Target, a BPL/LPL catalytic domain-containing protein from Pelagibacter: MKLKRFLFKKVKSTNNTAIRLINRGNDNGIISAEIQTKGKGQRTNKWISNKGNLFISLFFKINSKFSLKKITSTNLSILKKIISNQITEKIYIKLPNDILIGKKKVCGILQEIIYQNDHKYLIVGIGINIINCPNILNYPTTFLNNYSKKKINKIKIINKIKLNFEKKYKG

Starting design, a 67-residue minibinder: MKVTVIIEDKNGKKTKYEMEDEDFLEFVWKLIGLALELFIENENITTIKIKDEDGNELMRIRRIKKE

In silico complex, binder last:
Amino acid sequence: MKLKRFLFKKVKSTNNTAIRLINRGNDNGIISAEIQTKGKGQRTNKWISNKGNLFISLFFKINSKFSLKKITSTNLSILKKIISNQITEKIYIKLPNDILIGKKKVCGILQEIIYQNDHKYLIVGIGINIINCPNILNYPTTFLNNYSKKKINKIKIINKIKLNFEKKYKG
Amino acid sequence: MKVTVIIEDKNGKKTKYEMEDEDFLEFVWKLIGLALELFIENENITTIKIKDEDGNELMRIRRIKKE
């Protein structure tokens, strides 16, 4: 499968943008935004938008015989591997949605299943804290630049995510 | 650990269920599977949201109408 790229400067939510693109007849894609004003994944609290952090959503068709448990584990494993290559600190998956450094969240996913007529889509929303982290009540967070001496290349991370998802999901 | 399931139908009616089990992860996966079956069998359901006890959204299932 080859994911189409959709690049935005500012969106409310990359997951909601994915829904609109599906409605417009796109059957797959990767959406990236520099600024996300209404980020999801937490108590609907507003996220302070920052150009240095990663906000993307992938969307693609899935068949009727899918295992969301396997998909979730696979997607988190892909992200763990990519993030691990950026830093030396050990990282951990906290199922079902989070990747941690120590006990602090550095990455999270929010998945949505979309039914449209006879088609099913998976949306995989991904947030990675690179240069700062949101203040999430009762949930410690961190960011990658705390654990790396070299500049972290956001575009290279997005490209690795795209490539790994394209290899994993045949669409 | 507690899980909240919110089911919305086409009329905007929301029904909220709170459920608890000691094996949180197995429970969450079972609930998602049941929610998918219910969603497929009942076309009046437009949205199902699954949240943890801290209010974090774990999964969402939505029906999009094509006009």

The binder's fourth strand pairs with a target strand through the backbones of target Gln111, Ile113 and Tyr115. Alongside, the binder's first helix lies across target Leu68, Lys69, Leu95, Pro96 and Tyr115. Nothing here is measured: structures and effects on binding are all computed. Each variant changes the reference, the best binder so far, which begins as the starting design.

## Variant 1

True or false: changing glutamate 57 to isoleucine and isoleucine 64 to leucine costs some binding. False; predicted binding is retained, and the reference stays.

Position 57 keeps its contact with target Leu110 and its backbone hydrogen bond to Asn97. Leucine, an isomer of isoleucine, covers the same target residues at 64: Ile19, Ile114 and Gln116.

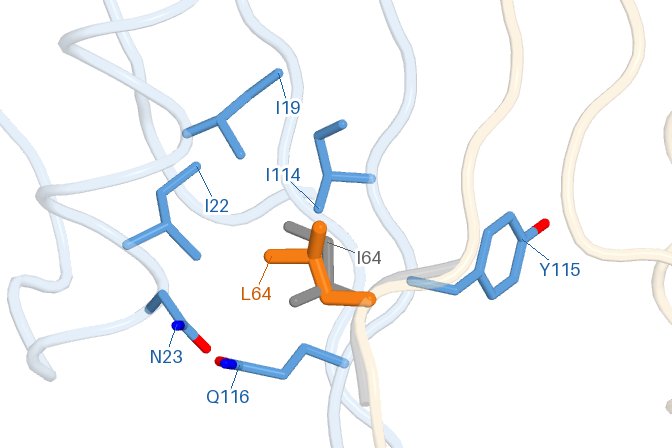
Isoleucine 64 (old, gray) to leucine (new, orange), with target residues including Ile19, Ile114 and Gln116 in blue. The close-ups each come from a single predicted structure, whose polar contacts are dashed; the description keeps to bonds found in a majority of the models.

## Variant 2

Is leucine 58 to isoleucine, with arginine 60 to glutamate, bad news for binding? Yes, predicted binding weakens.

Position 58 still meets target Pro96. Position 60 escapes the like charge of target Lys40 but now sets an acid beside target Glu112 and loses its backbone bond to Gln111. Repulsion is a plausible cause, though neither change is isolated.

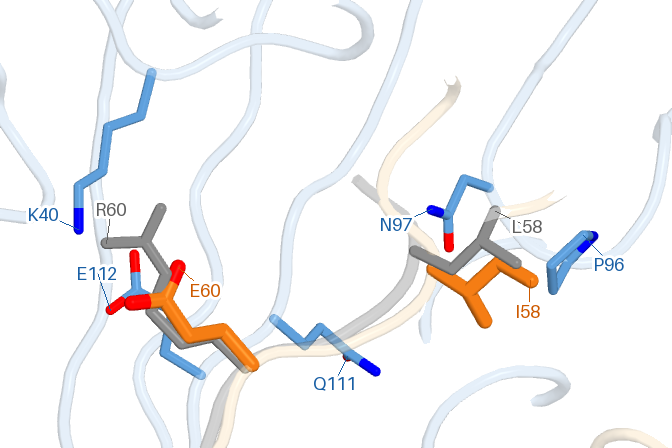
Arginine 60 to glutamate and leucine 58 to isoleucine, with target Lys40, Pro96 and Glu112.

## Variant 3

Do phenylalanine 24 to leucine and isoleucine 64 to valine push affinity up or down? Down, in the prediction.

Position 24 loses a glancing contact with target Pro96, and the shorter valine keeps target Ile19 and Ile114 but misses Gln116. Either loss of packing could contribute.

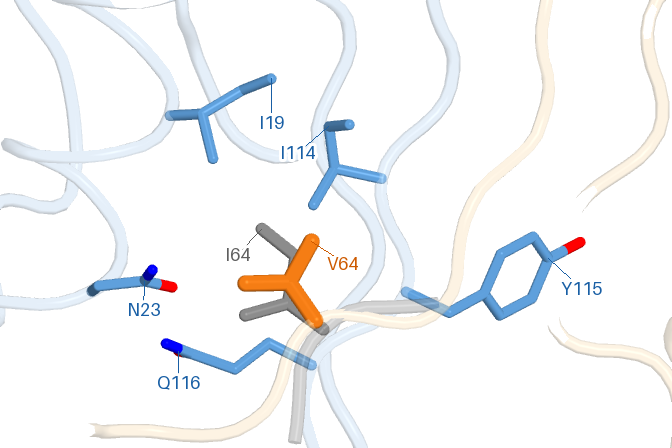
Isoleucine 64 to valine, with target Ile19, Ile114 and Gln116.

## Variant 4

How does arginine 62 to leucine affect recognition of the target? Modelled recognition is essentially the same, and the change is not kept.

Leucine gives up a hydrogen bond to target Asn16 and a salt bridge to Glu112, but removes a positive charge near target Lys40. Binder Arg60 takes over the bridge, so gains and losses may cancel.

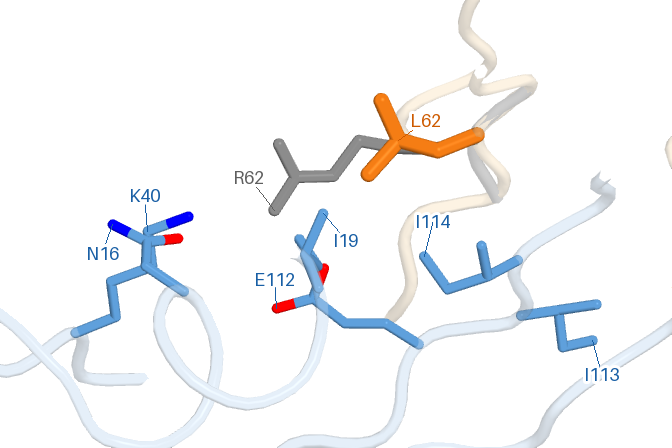
Arginine 62 to leucine, with target Asn16, Lys40 and Glu112.

## Variant 5

Is arginine 63 to leucine favourable for binding? No, it is predicted to be strongly unfavourable.

The variant cannot be placed reliably on the target. The arginine only grazes target Tyr115 in the reference, so its contacts do not explain so large a loss.

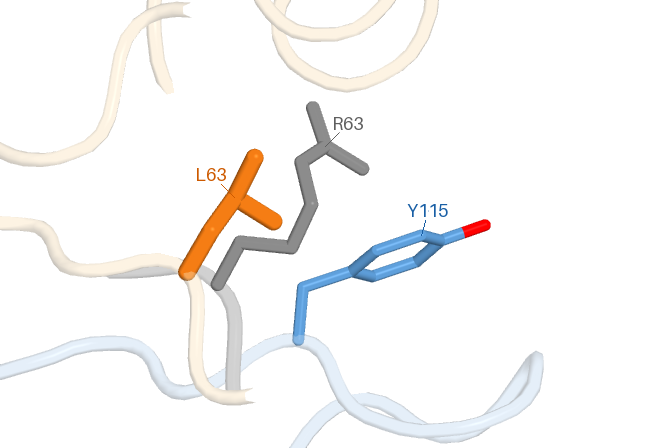
Arginine 63 to leucine, with target Tyr115.

## Variant 6

What's the verdict on methionine 59 to alanine with arginine 62 to leucine? Unfavourable, with far weaker predicted binding.

No dependable bound arrangement emerges. In the reference, binder Met59 nestles against target Leu68, Gln111, Glu112 and Ile113, a space alanine's single methyl can hardly fill. Since the change at 62 is neutral alone, losing methionine is the likelier cause.

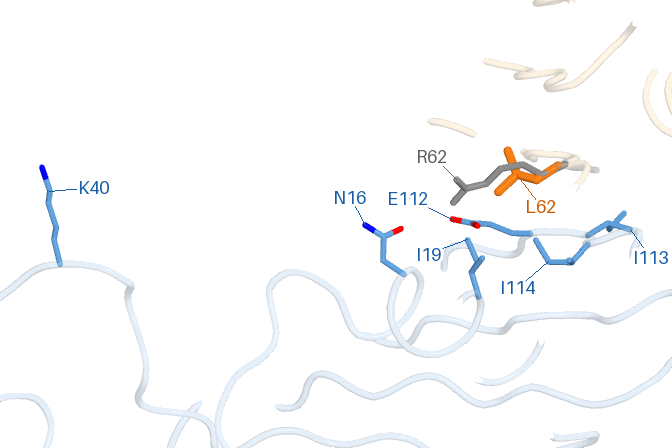
Arginine 62 to leucine, with target Ile19, Glu112 and Ile114.

## Variant 7

True or false: isoleucine 40 to aspartate costs some binding. False; predicted binding improves greatly, and this variant becomes the reference.

Isoleucine simply rests against target Tyr115. Aspartate hydrogen-bonds to that tyrosine and forms a salt bridge with target Lys120, so a carboxylate appears to suit these polar neighbours. The tyrosine also gains a backbone hydrogen bond from binder Leu36 and firmer contact with binder Arg63.

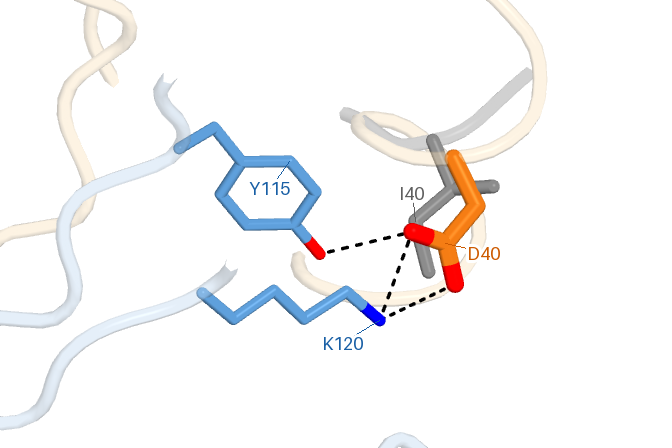
Isoleucine 40 to aspartate, with target Tyr115 and Lys120.

## Variant 8

Is methionine 59 to valine, with arginine 63 to leucine, bad news? Yes, computed binding is far worse.

The original side chains meet target Leu68 and Ile113 (from 59) and Tyr115 (from 63), but the variant finds no trustworthy placement. Leucine at 63 is already damaging alone in variant 5, so valine's share is unknown.

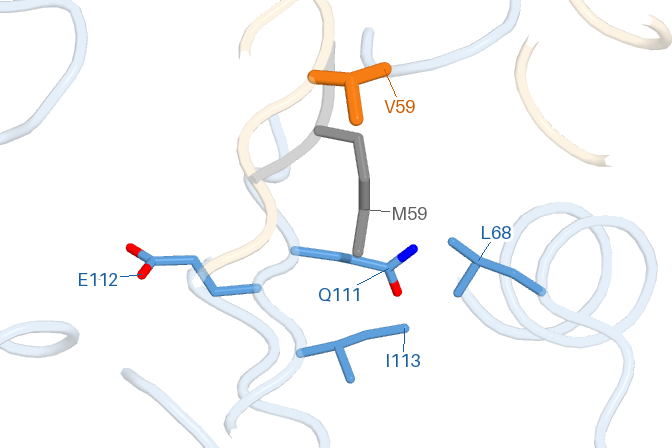
Methionine 59 to valine, laid onto the reference's pose, with target Leu68, Gln111 and Ile113.

## Variant 9

Do leucine 38 to proline and aspartate 40 to glutamate raise or lower affinity? They lower predicted affinity sharply.

Glutamate keeps the bonds to target Tyr115 and Lys120, and position 38 has no lasting target contact either way. Nearby binder Leu36, however, loses its contact with target Ile113 and its bond to Tyr115. Proline may distort the helix, though the longer acid could also contribute.

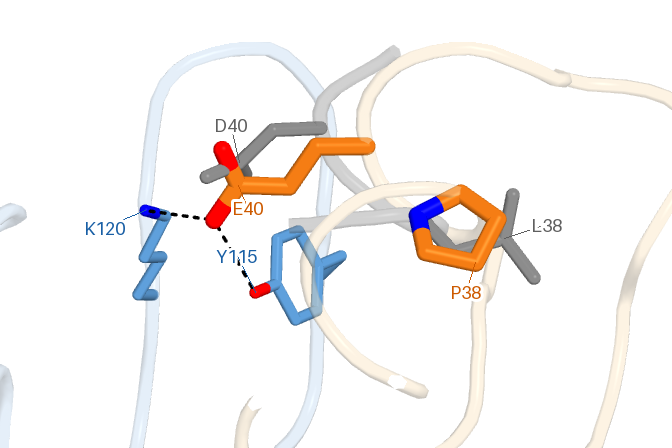
Aspartate 40 to glutamate and leucine 38 to proline, with target Tyr115 and Lys120.

## Variant 10

What do leucine 25 to tyrosine and aspartate 40 to tryptophan do to recognition? Modelled recognition suffers badly.

Tyrosine keeps target Leu95 and adds Lys69. Tryptophan leans on target Tyr115 but lacks aspartate's hydrogen bond to it and the salt bridge to Lys120. Given variant 7, losing those bonds probably matters, although the changes are not separated.

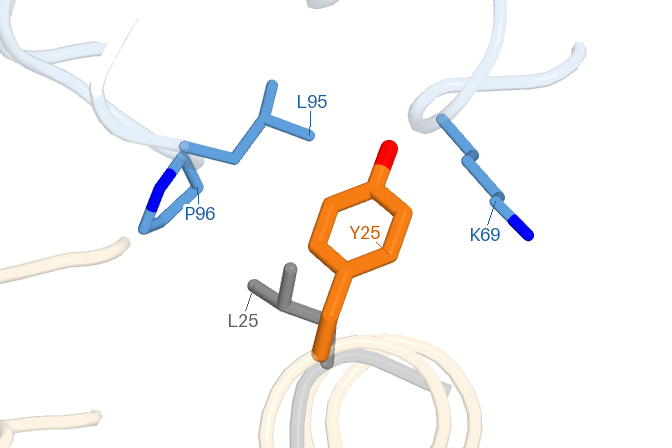
Leucine 25 to tyrosine, with target Lys69, Leu95 and Pro96.

## Variant 11

Are leucine 36 to isoleucine and phenylalanine 39 to methionine favourable? Yes, predicted binding improves, and both join Asp40 in the reference.

Position 36 keeps target Ile113 and its backbone bond to Tyr115, but no longer packs against Phe66 or Tyr115. Methionine meets target Tyr115 as phenylalanine does. Its flexibility might ease the fit, but the contacts do not explain the pair's gain.

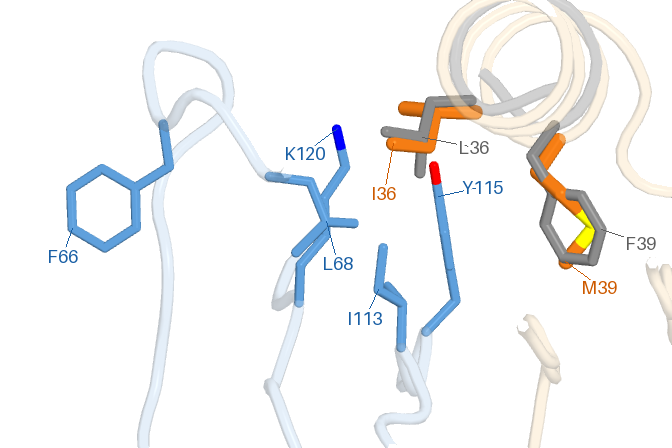
Leucine 36 to isoleucine and phenylalanine 39 to methionine, with target Phe66, Ile113 and Tyr115.

## Variant 12

What's the verdict on methionine 39 to lysine with arginine 63 to tyrosine? Very unfavourable: expected binding falls steeply.

Lysine loses methionine's contact with target Tyr115, while tyrosine at 63 still touches it. Binder Ile36 also leaves target Ile113. A charged side chain at 39 may prefer water, but removing the arginine could matter as much.

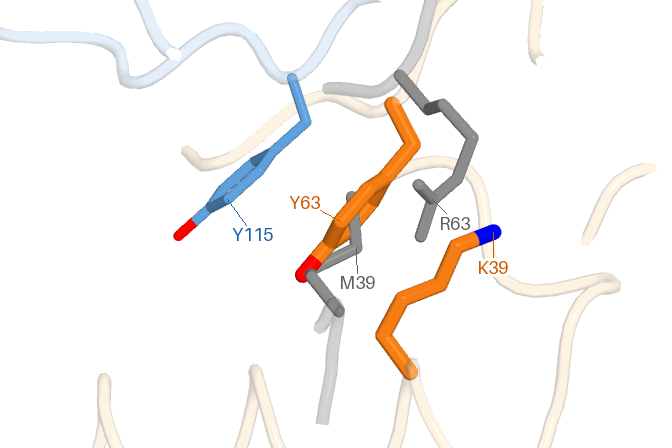
Arginine 63 to tyrosine and methionine 39 to lysine, with target Tyr115.

## Variant 13

True or false: lysine 65 to glutamine and lysine 66 to glutamine cost some binding. False; computed binding holds level, and the reference keeps its lysines.

Position 65 goes from brushing target Asn23 to a backbone hydrogen bond with it. Position 66 adds contact with target Gln116 and a hydrogen bond to Asn117. Such bonds from a terminal loop may do little more than replace bonds to water.

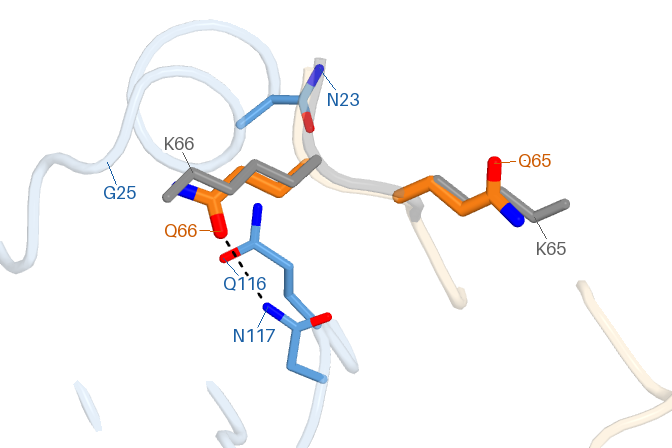
Lysines 65 and 66 to glutamine, with target Asn23, Gln116 and Asn117.

## Variant 14

Is methionine 59 to leucine bad news? It is predicted to be neither good nor bad, so methionine stays.

Leucine lets go of target Gln111 and Glu112 but holds Leu68 and Ile113, suggesting that these hydrophobic partners are the ones that count.

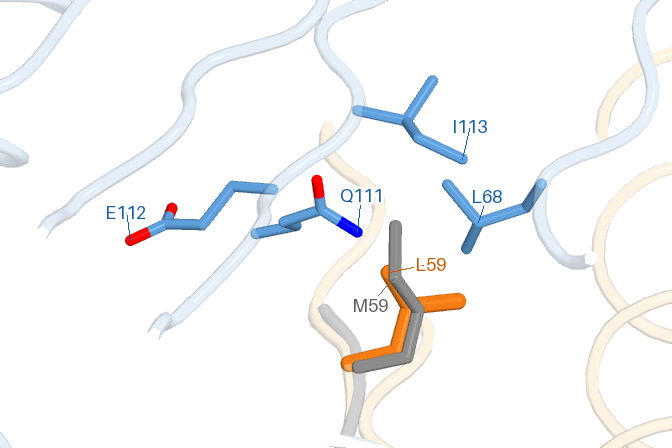
Methionine 59 to leucine, with target Leu68, Gln111, Glu112 and Ile113.

## Variant 15

Do arginine 62 to leucine and isoleucine 64 to leucine push affinity up or down? Up, in the prediction, and both enter the reference.

Position 62 trades its salt bridge with target Glu112 for hydrophobic packing against Ile19 and Ile114, and takes a positive charge away from target Lys40. Binder Arg60 picks up the bridge, while position 64 keeps its partners. Each change appears earlier in a neutral variant, so the gain may depend on their pairing or on the altered helix.

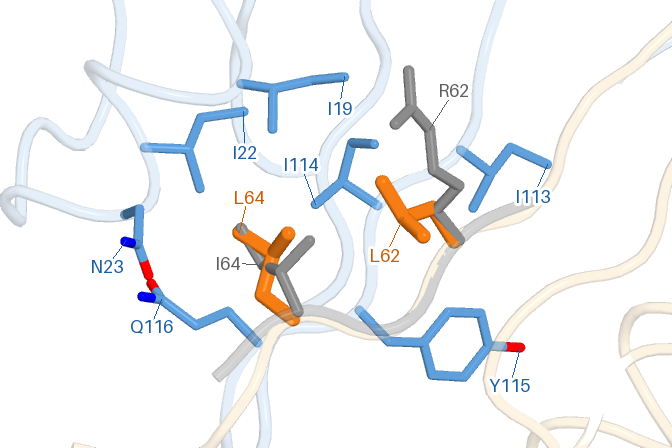
Arginine 62 and isoleucine 64 to leucine, with target Ile19, Asn23 and Ile114.

## Variant 16

How does methionine 59 to leucine affect recognition in this new reference? Modelled recognition looks essentially the same, and the change is not adopted.

Contact with target Gln111 goes, while Leu68 and Ile113 remain covered. A hydrophobic side chain of similar bulk again seems sufficient.

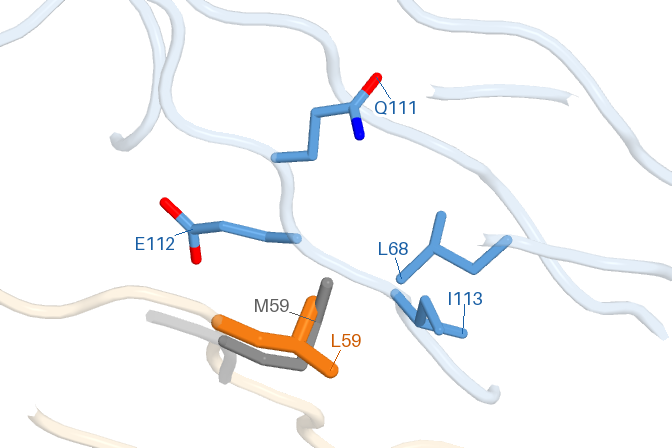
Methionine 59 to leucine, with target Leu68, Gln111 and Ile113.

## Variant 17

Is leucine 64 to arginine a favourable change? No, predicted binding is weaker.

Arginine keeps the backbone bond to target Tyr115 and still touches Ile19, Ile114 and Gln116, but loses Asn23. Binder Leu62 also slips off target Ile19. A long, charged side chain probably suits this largely nonpolar patch poorly.

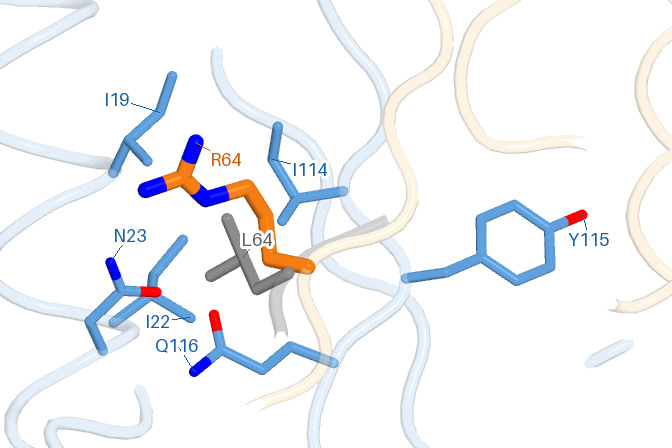
Leucine 64 to arginine, with target Ile19, Asn23 and Ile114.

## Variant 18

What's the verdict on methionine 19 to tyrosine with methionine 59 to leucine? Neutral: computed binding is about unchanged, and neither is kept.

Binder position 19 makes no consistent target contact with either side chain. Leucine at 59 once more releases target Gln111 while preserving the hydrophobic contacts with Leu68 and Ile113.

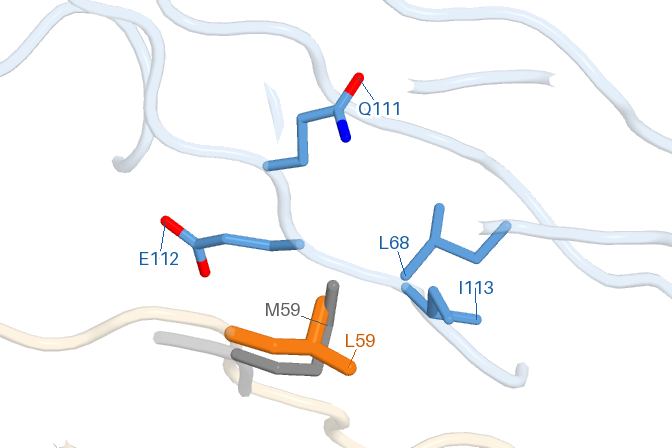
Methionine 59 to leucine, with target Leu68, Gln111 and Ile113.

## Variant 19

True or false: methionine 39 to phenylalanine and leucine 64 to valine cost some binding. True; predicted binding drops, and the reference stands.

Position 39 still meets target Tyr115, but valine loses target Ile19 and Gln116, keeping Asn23 and Ile114. As in variant 3, valine may be too short, though both times it accompanies another change.

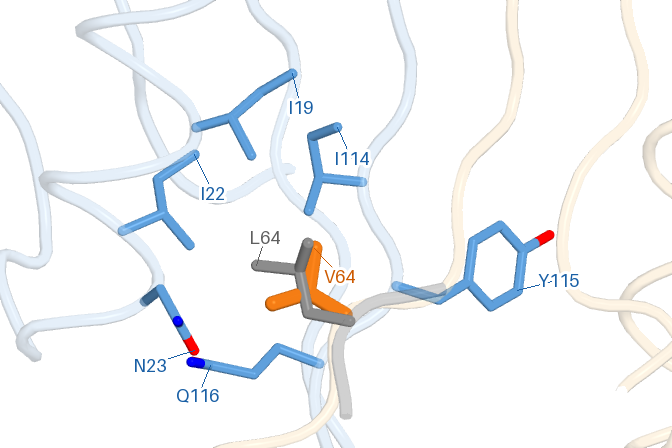
Leucine 64 to valine, with target Ile19, Asn23, Ile114 and Gln116.

## What the target wants

The best design overall is variant 15: MKVTVIIEDKNGKKTKYEMEDEDFLEFVWKLIGLAIELMDENENITTIKIKDEDGNELMRILRLKKE

It carries isoleucine 40 to aspartate, leucine 36 to isoleucine, phenylalanine 39 to methionine, arginine 62 to leucine and isoleucine 64 to leucine. Its interface is confidently modelled, and it is predicted to bind far better than the start.

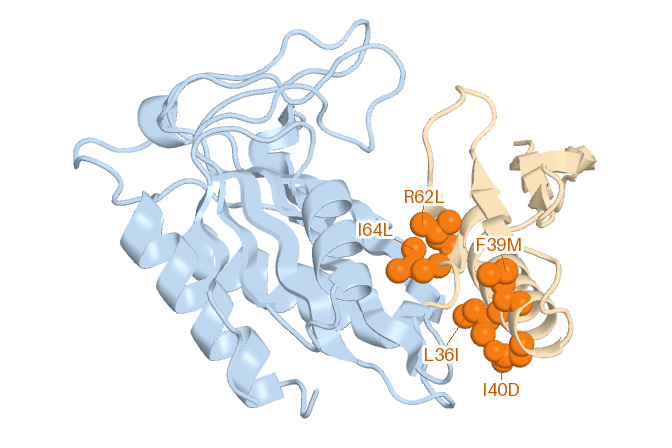
The final complex, with the target pale blue, the binder pale orange and side chains that differ from the start as orange spheres.

The predictions favour a binder strand paired with the backbone of target Ile113 and Tyr115, supported by hydrophobic side chains. Methionine or leucine at binder position 59 covers target Leu68 and Ile113, while leucines at 62 and 64 together cover target Ile19 and Ile114. Binder Arg60 supplies the salt bridge to target Glu112, and binder Arg63 is worth keeping, although its contacts do not show why.

On the helix, the clearest predicted gain is aspartate at 40, facing target Tyr115 and Lys120, with isoleucine at 36 and methionine at 39 favoured as a pair. Binder Leu25, Trp29 and Ile32 cover the target surface around Leu68 and Pro96, and binder Glu26 pairs with target Lys69, though none of these is tested alone.

The predictions argue against leucine at 63, arginine at 64 and probably alanine at 59. Less certainly, because they come only in paired changes, they also discourage valine at 64, glutamate at 60, lysine at 39, tryptophan at 40 and proline within the helix.